# Refining a minibinder against a mycobacterial secreted protein

The target is a secreted protein from Mycobacteriaceae, or possibly one domain of it: MRTSRTLISVGALTAAVFAGVLNPATASANEKWALNGTYQATSNGEWATSNDVFHDERSVRSIWTISSTCSYPTECTGTVSSDAGWTAPIYQTGGDWRVKRVIEDWMPCQDGTTVPGLQVIRFHGSSPGGDQTDPTSNTLVGQDSTTGQPGACGRSLALFINMPFKLVKLT

The starting minibinder has 81 residues: MSNEEKVELKKAMKETAVQIVKETGLKPSMANDIFLYMQFGEFEEDENGNVTLYVDLTDKEVKILDKELKRQFGITVKKAQ

Folding the sequences together gives this model.
């Protein structure tokens, strides 16, 4: 189930105005900073690093369905549903979007067990070709980072994998 | 491409991104975005071993990157379709 901008009732609870006078223009004015619709998400494993050293990883391509609302141009909340089978909250603060989730079976150990990783994907709107940051762009760029716990699988250092990330609006 | 070659290419791309913002009058912070766009470029090798990188950058930005990557690596850069 997708939470949508049609749930403008939040504004109605705090704005003491006439019925049907809730200001859709205020919601529309903030809508241009929200992410809504379907997006192609790409994490480029060919440029991945493992603990800051280049180490090829599998590239990840998926379709994200995003629903979000913004109380300010610099403050948004919502939900991401991936065709890879997960859902997670998404937040924007100060123009920086963030999806944070735990990947339960992230790293296999030699003994046949697995350990989780904390994935944080950060990105911002950017026009193709490197113009000024554009929070309304249909293309967003950033980093996909996953970190294991120190000591997992007998490793002394936590495994940290980073990949360049791109998000492109499809609809 | 070896890891050592990737390190040298990444370094050149990052330095060129800084050069691009200076030459085109963009804010210095846009260098990071240009560098990310470069990392999503697609490599293509023809039957003679000539390598072309297709990037989603402006014509002016592509021209600067093409000059630097040809000089340092023999790689041609073209604008992505």
């Amino acid at each position: 189930m997708r939470t949508s901008r049609t749930l403008i009732s939040v504004g109605a609870l705090t704005a003491a105005v006439f019925a049907g006078v809730l200001n859709p223009a205020t919601a529309s004015a903030n809508e241009k900073w929200a992410l809504n619709g379907t997006y192609q998400a790409t994490s480029n494993g060919e440029w991945a690093t493992s603990n800051d050293v280049f180490h090829d990883e599998r590239s990840v391509r998926s379709i994200w369905t995003i629903s979000s609302t913004c109380s300010y141009p610099t403050e948004c909340t919502g939900t991401v549903s991936s065709d890879a089978g997960w859902t997670a909250p998404i937040y924007q603060t100060g123009g920086d979007w963030r999806v944070k989730r735990v990947i339960e079976d992230w790293m296999p150990c030699q003994d046949g067990t697995t350990v989780p990783g904390l994935q944080v994907i950060r990105f911002h709107g950017s026009s193709p070709g490197g113009d000024q940051t554009d929070p309304t762009s249909n293309t967003l760029v950033g980093q996909d980072s996953t970190t294991g716990q120190p000591g997992a699988c007998g490793r002394s250092l936590a495994l940290f994998i980073n990949m360049p990330f791109k998000l492109v609006k499809l609809t | 491409m070896s890891n050592e070659e990737k390190v040298e290419l990444k370094k050149a791309m990052k330095e060129t991104a800084v050069q691009i913002v200076k030459e085109t009058g963009l804010k210095p912070s846009m260098a990071n975005d240009i560098f990310l766009y470069m990392q999503f470029g697609e490599f293509e090798e023809d039957e003679n071993g000539n390598v072309t990188l297709y990037v989603d950058l402006t014509d002016k930005e592509v021209k600067i990157l093409d000059k630097e990557l040809k000089r340092q690596f023999g790689i041609t850069v073209k604008k992505a379709q």

The binder's second helix lies across the target's strands, with Leu36 and Phe40 covering a surface around target Val141 and Pro164, and Asp33 hydrogen bonding to target His124 and Ser126. On one flank, the first helix meets target Trp47 and Phe54. On the other, the binder approaches a target loop running from Ser126 to Thr133, which includes the acidic Asp131.

All structures and binding outcomes here are computed, not measured. Each design makes one replacement in the current lead, the best binder so far.

## 1. D56Q

With D56Q, in a binder loop, predicted binding is improved. The aspartate only grazes target Pro128 and Gly129, whereas the glutamine's backbone hydrogen bonds to that of Gly129. Because this bond uses main-chain atoms, the neutral side chain may help indirectly, by letting the loop settle. This design becomes the current lead.

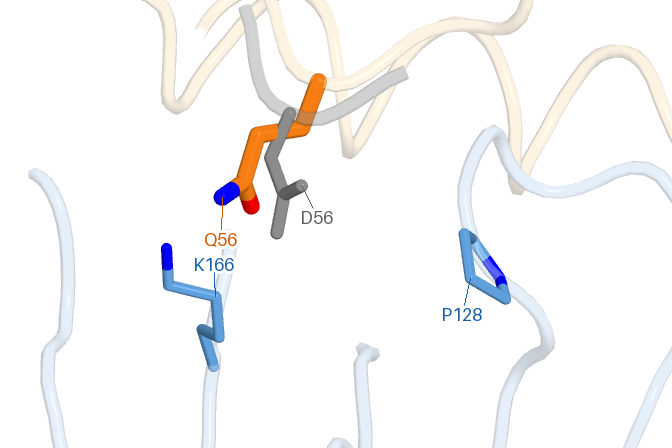
D56Q with target Pro128 and Lys166, showing the old side chain in gray, the new one in orange and target residues in blue. Throughout, dashed lines are the polar contacts of just the one model drawn; a bond that most other predictions lack is treated as absent in the text.

## 2. E61S

E61S, in the third helix, raises predicted affinity. The glutamate sits near target Asp131, another negative charge, while serine makes only slight contact there. Relief of repulsion is the likely benefit. The current lead now carries D56Q and E61S.

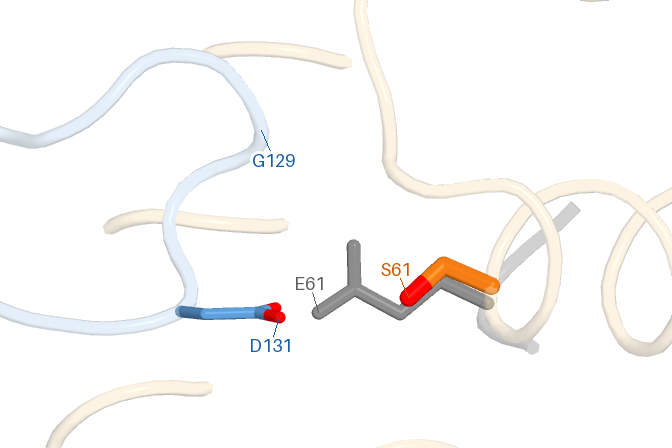
E61S beside target Gly129 and Asp131.

## 3. K10Y

K10Y, in the first helix, leaves predicted binding essentially unchanged. Tyrosine still rests against target Trp47 and Phe54 but lacks lysine's hydrogen bond to the target Glu46 backbone. Binder Lys6 picks up that bond, perhaps compensating. The current lead keeps Lys10.

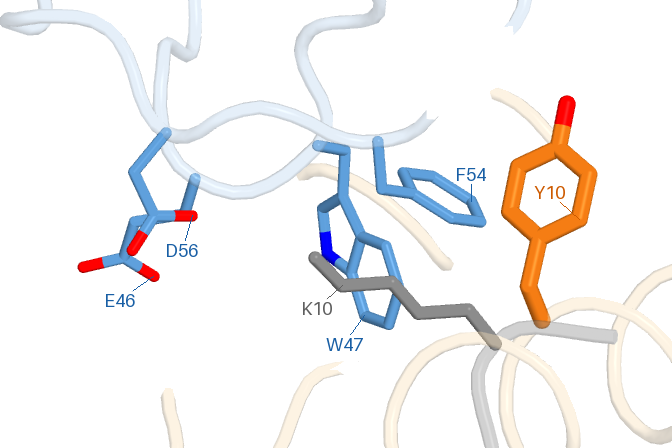
K10Y with target Glu46, Trp47, Phe54 and Asp56.

## 4. D33Y

D33Y, in the second helix, is predicted to weaken binding greatly. Aspartate hydrogen bonds to target His124 and Ser126. Tyrosine spreads over more of the surface but makes neither bond, suggesting that bulk cannot substitute for these polar interactions.

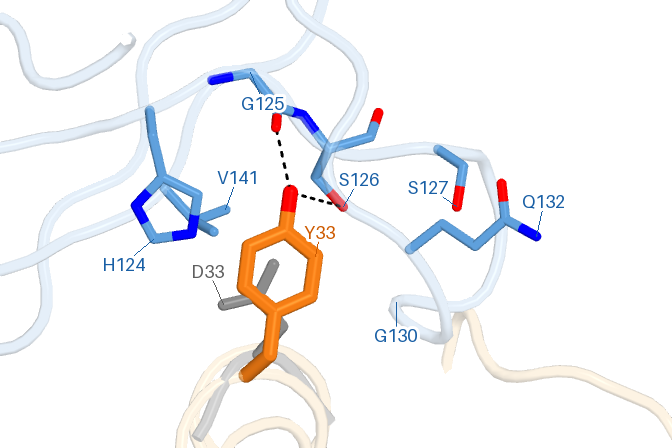
D33Y among target His124, Ser126, Gly130 and Val141.

## 5. K10A

The first-helix replacement K10A comes out level with the current lead in the prediction and is not kept. Alanine retains contact with target Phe54 but loses Trp47 and the Glu46 backbone bond. Binder Lys6 takes over both, which may explain the tolerance.

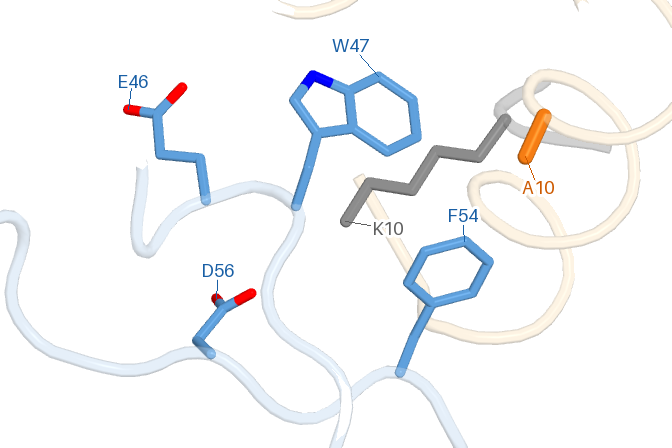
K10A with target Glu46, Trp47, Phe54 and Asp56.

## 6. F40L

With F40L, in the second helix, predicted affinity falls sharply. Phenylalanine spans target Thr42, Asn44 and Pro164 through Lys166. Leucine holds the latter stretch and adds Val141, but loses Thr42 and Asn44. The smaller, branched side chain seems unable to cover the whole patch.

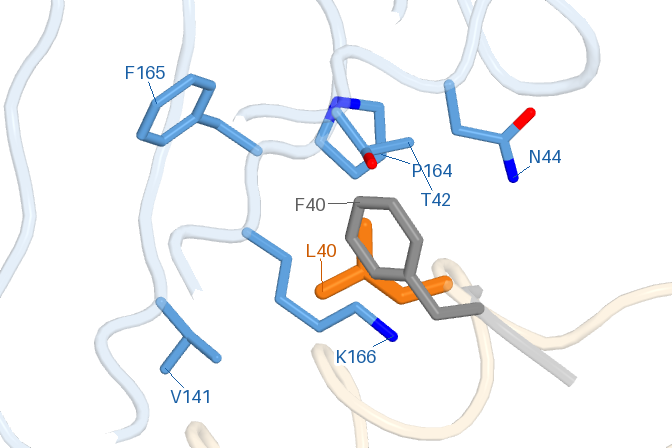
F40L with target Thr42, Asn44, Val141 and Pro164 through Lys166.

## 7. F40M

F40M scores below the current lead in predicted binding. Methionine reaches the same target residues as phenylalanine, although binder Leu36 loses target Pro164 and binder Gln39 loses target Trp47. Its reach may explain why it costs less than leucine, but a flat, rigid ring appears to fit better than either.

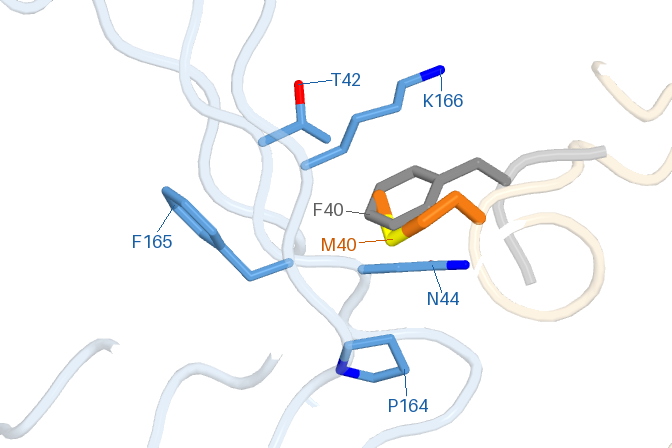
F40M against target Thr42, Asn44 and Pro164 through Lys166.

## 8. D33Q

D33Q, in the second helix, reduces predicted binding. Glutamine preserves the hydrogen bonds to target His124 and Ser126 and adds others to the backbone of Gly130 and Gln132, so bonding alone does not explain the loss. Together with D33Y, this suggests that aspartate's short length or negative charge matters.

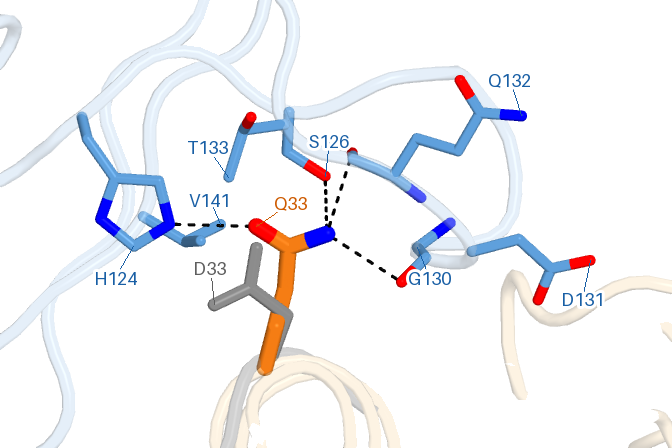
D33Q among target His124, Ser126, Gly130 and Gln132.

## 9. M30G

M30G, also in the second helix, comes out behind in the prediction. Methionine lies along target Asp131, Gln132 and Thr133, while glycine only brushes Gly130. The lost packing probably contributes, as may glycine's tendency to destabilize helices.

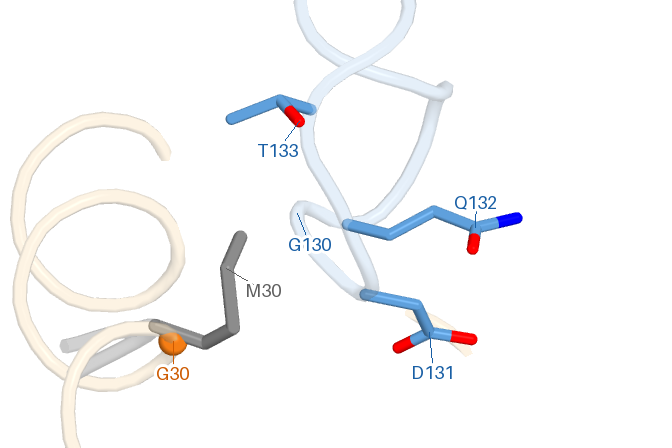
M30G beside target Gly130 through Thr133.

## 10. T58N

The loop replacement T58N makes no clear difference to predicted affinity and is set aside. Threonine skims target Gly129 and Asp131, and asparagine forms a hydrogen bond to Asp131. Such a bond may gain little over those both groups could make with water.

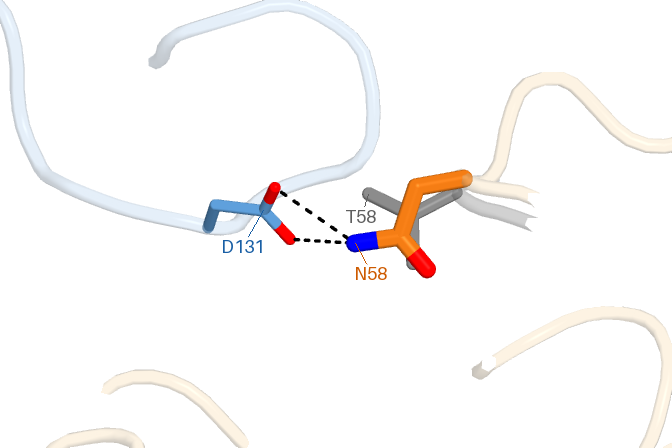
T58N with target Asp131.

## 11. F35W

After F35W, in the second helix, predicted binding holds steady. Phenylalanine contacts target Trp47, and the larger tryptophan also reaches Phe54. The added aromatic contact brings no evident benefit, so the current lead retains Phe35.

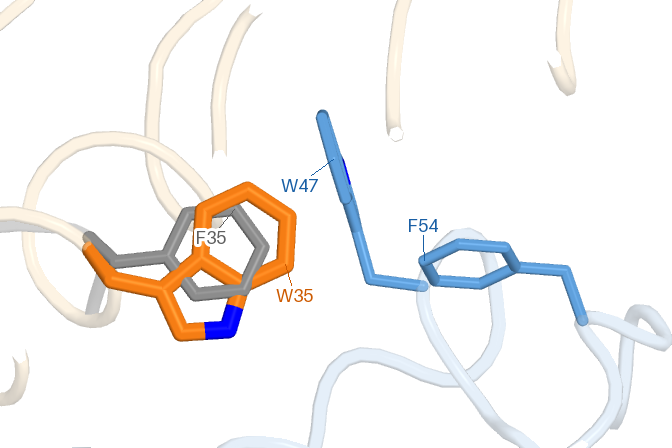
F35W beside target Trp47 and Phe54.

## 12. Y37L

Y37L, in the second helix, roughly ties with the current lead in the prediction. Tyrosine hydrogen bonds to the backbone of target Ser126 and Ser127 and lies against that loop, Thr139 and Val141. Leucine keeps only target Gly129 and Val141. The contacts do not explain why losing so much costs so little. Tyrosine stays.

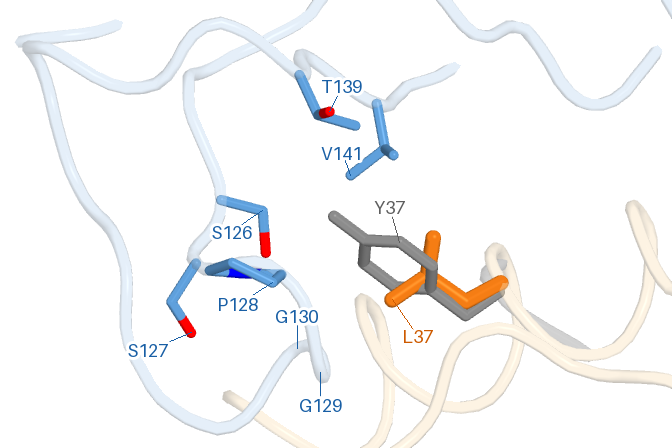
Y37L with target Ser126 through Gly130, Thr139 and Val141.

## 13. I34T

With I34T, in the same helix, predicted binding is unchanged, and so is the current lead. Isoleucine sits against target Gly130, which the smaller, polar threonine hardly reaches. That contact appears dispensable.

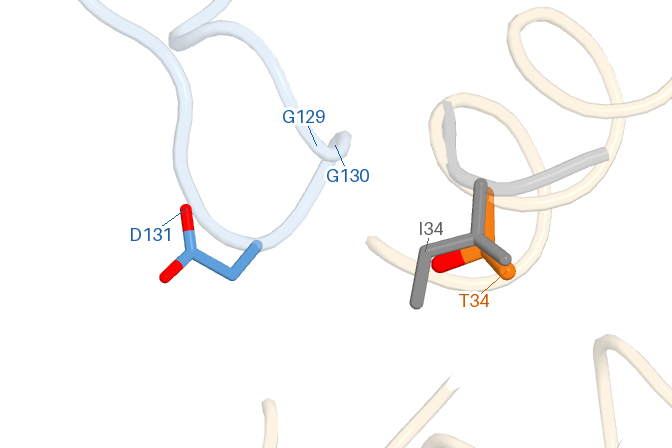
I34T near target Gly129, Gly130 and Asp131.

## 14. L36K

L36K, in the second helix, greatly reduces predicted binding. Lysine keeps leucine's contacts with target Val141, Gly142 and Pro164 and adds Gln143. The likely penalty is drawing a charge out of water onto a largely nonpolar patch with no acidic partner.

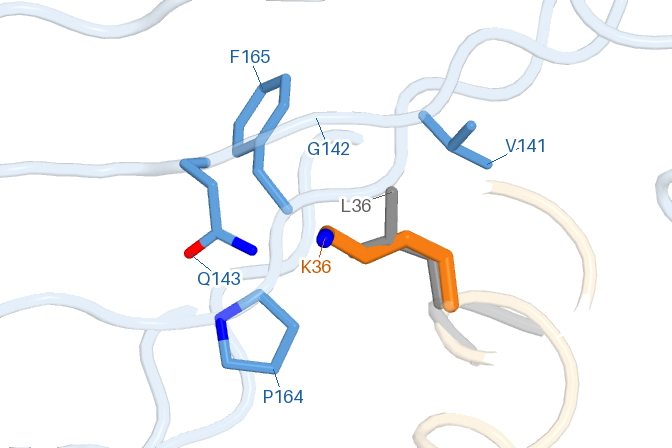
L36K against target Val141, Gly142, Gln143 and Pro164.

## 15. N50D

N50D, in the binder's second strand, has no appreciable effect on predicted affinity and is not carried forward. Neither residue makes lasting contact with the target, so the new charge presumably goes unfelt at the interface.

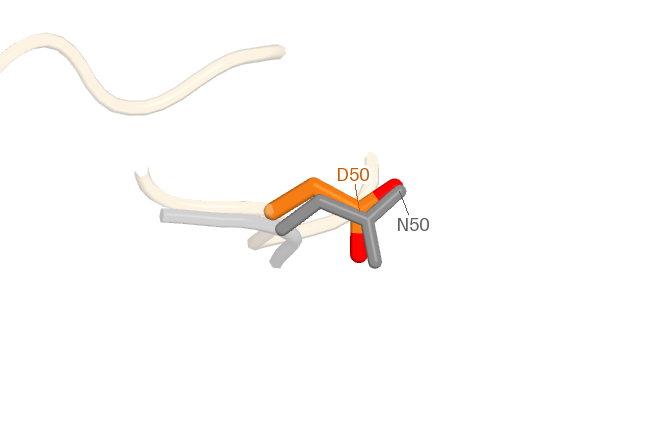
N50D, with no target residue close enough to draw.

## 16. L57R

The loop replacement L57R comes out far behind in the prediction. Leucine rests against target Gly129, but the arginine design cannot be placed reliably on the target. Its contacts are therefore unknown, though a long, charged side chain might disrupt the binder's loop.

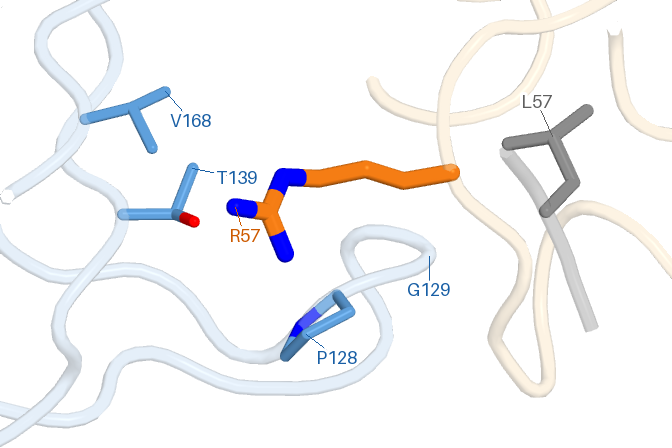
L57R laid onto the current lead's pose, with target Pro128, Gly129, Thr139 and Val168.

## 17. L57E

L57E is predicted to weaken binding. Glutamate loses most of leucine's contact with target Gly129, and binder Asp33 loses its hydrogen bond to target Ser126. Since both charges fare poorly here, a nonpolar side chain may be needed to seat this loop.

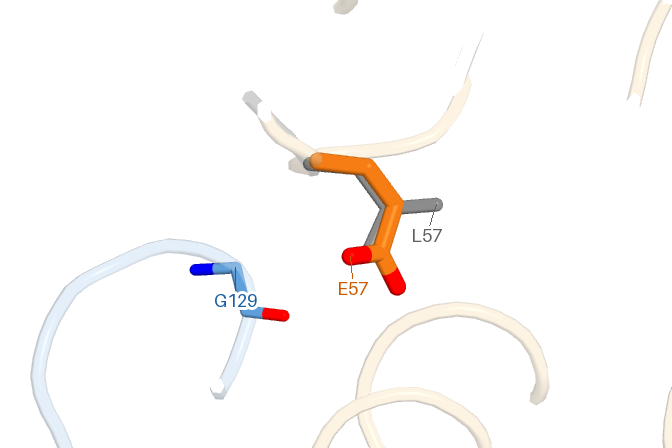
L57E beside target Gly129.

## The resulting binder

The best design is design 2, which carries D56Q and E61S and scores far above the start in predicted binding. Its interface is modelled with confidence.

Its sequence is: MSNEEKVELKKAMKETAVQIVKETGLKPSMANDIFLYMQFGEFEEDENGNVTLYVQLTDKSVKILDKELKRQFGITVKKAQ

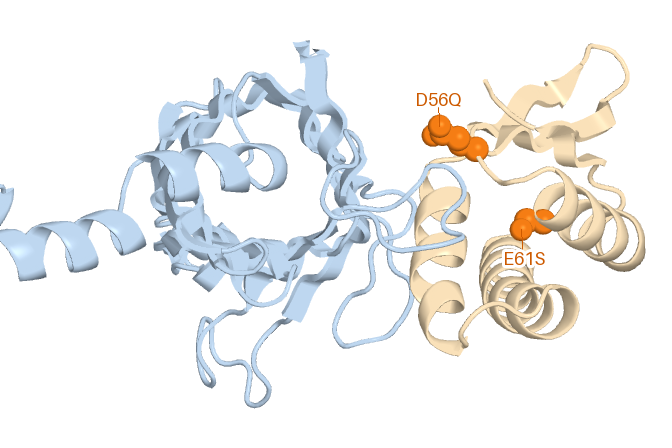
The final complex, with the target in pale blue, the binder in pale orange and the side chains changed by D56Q and E61S as orange spheres.

## What this target wants from a binder

The predictions favor an interface built on the binder's second helix. It presents aromatic Phe40 to the patch spanning target Thr42 and Pro164, nonpolar Leu36 to target Val141, and short, acidic Asp33 to target His124 and Ser126. Binder Met30 adds a long side chain along the neighboring target loop.

Near target Gly129 and Asp131, the predictions favor keeping binder Leu57 and using neutral, polar residues in place of acids, namely glutamine at 56 and serine at 61. Binder positions 10, 34, 35, 37, 50 and 58 accept the replacements tried without predicted gain.

The changes to avoid are lysine at 36, either charge at 57, larger neutral residues at 33, aliphatic residues at 40 and glycine at 30. Extra contacts alone do not reliably raise predicted affinity, so each side chain is best judged by how its shape and charge suit the surface it faces.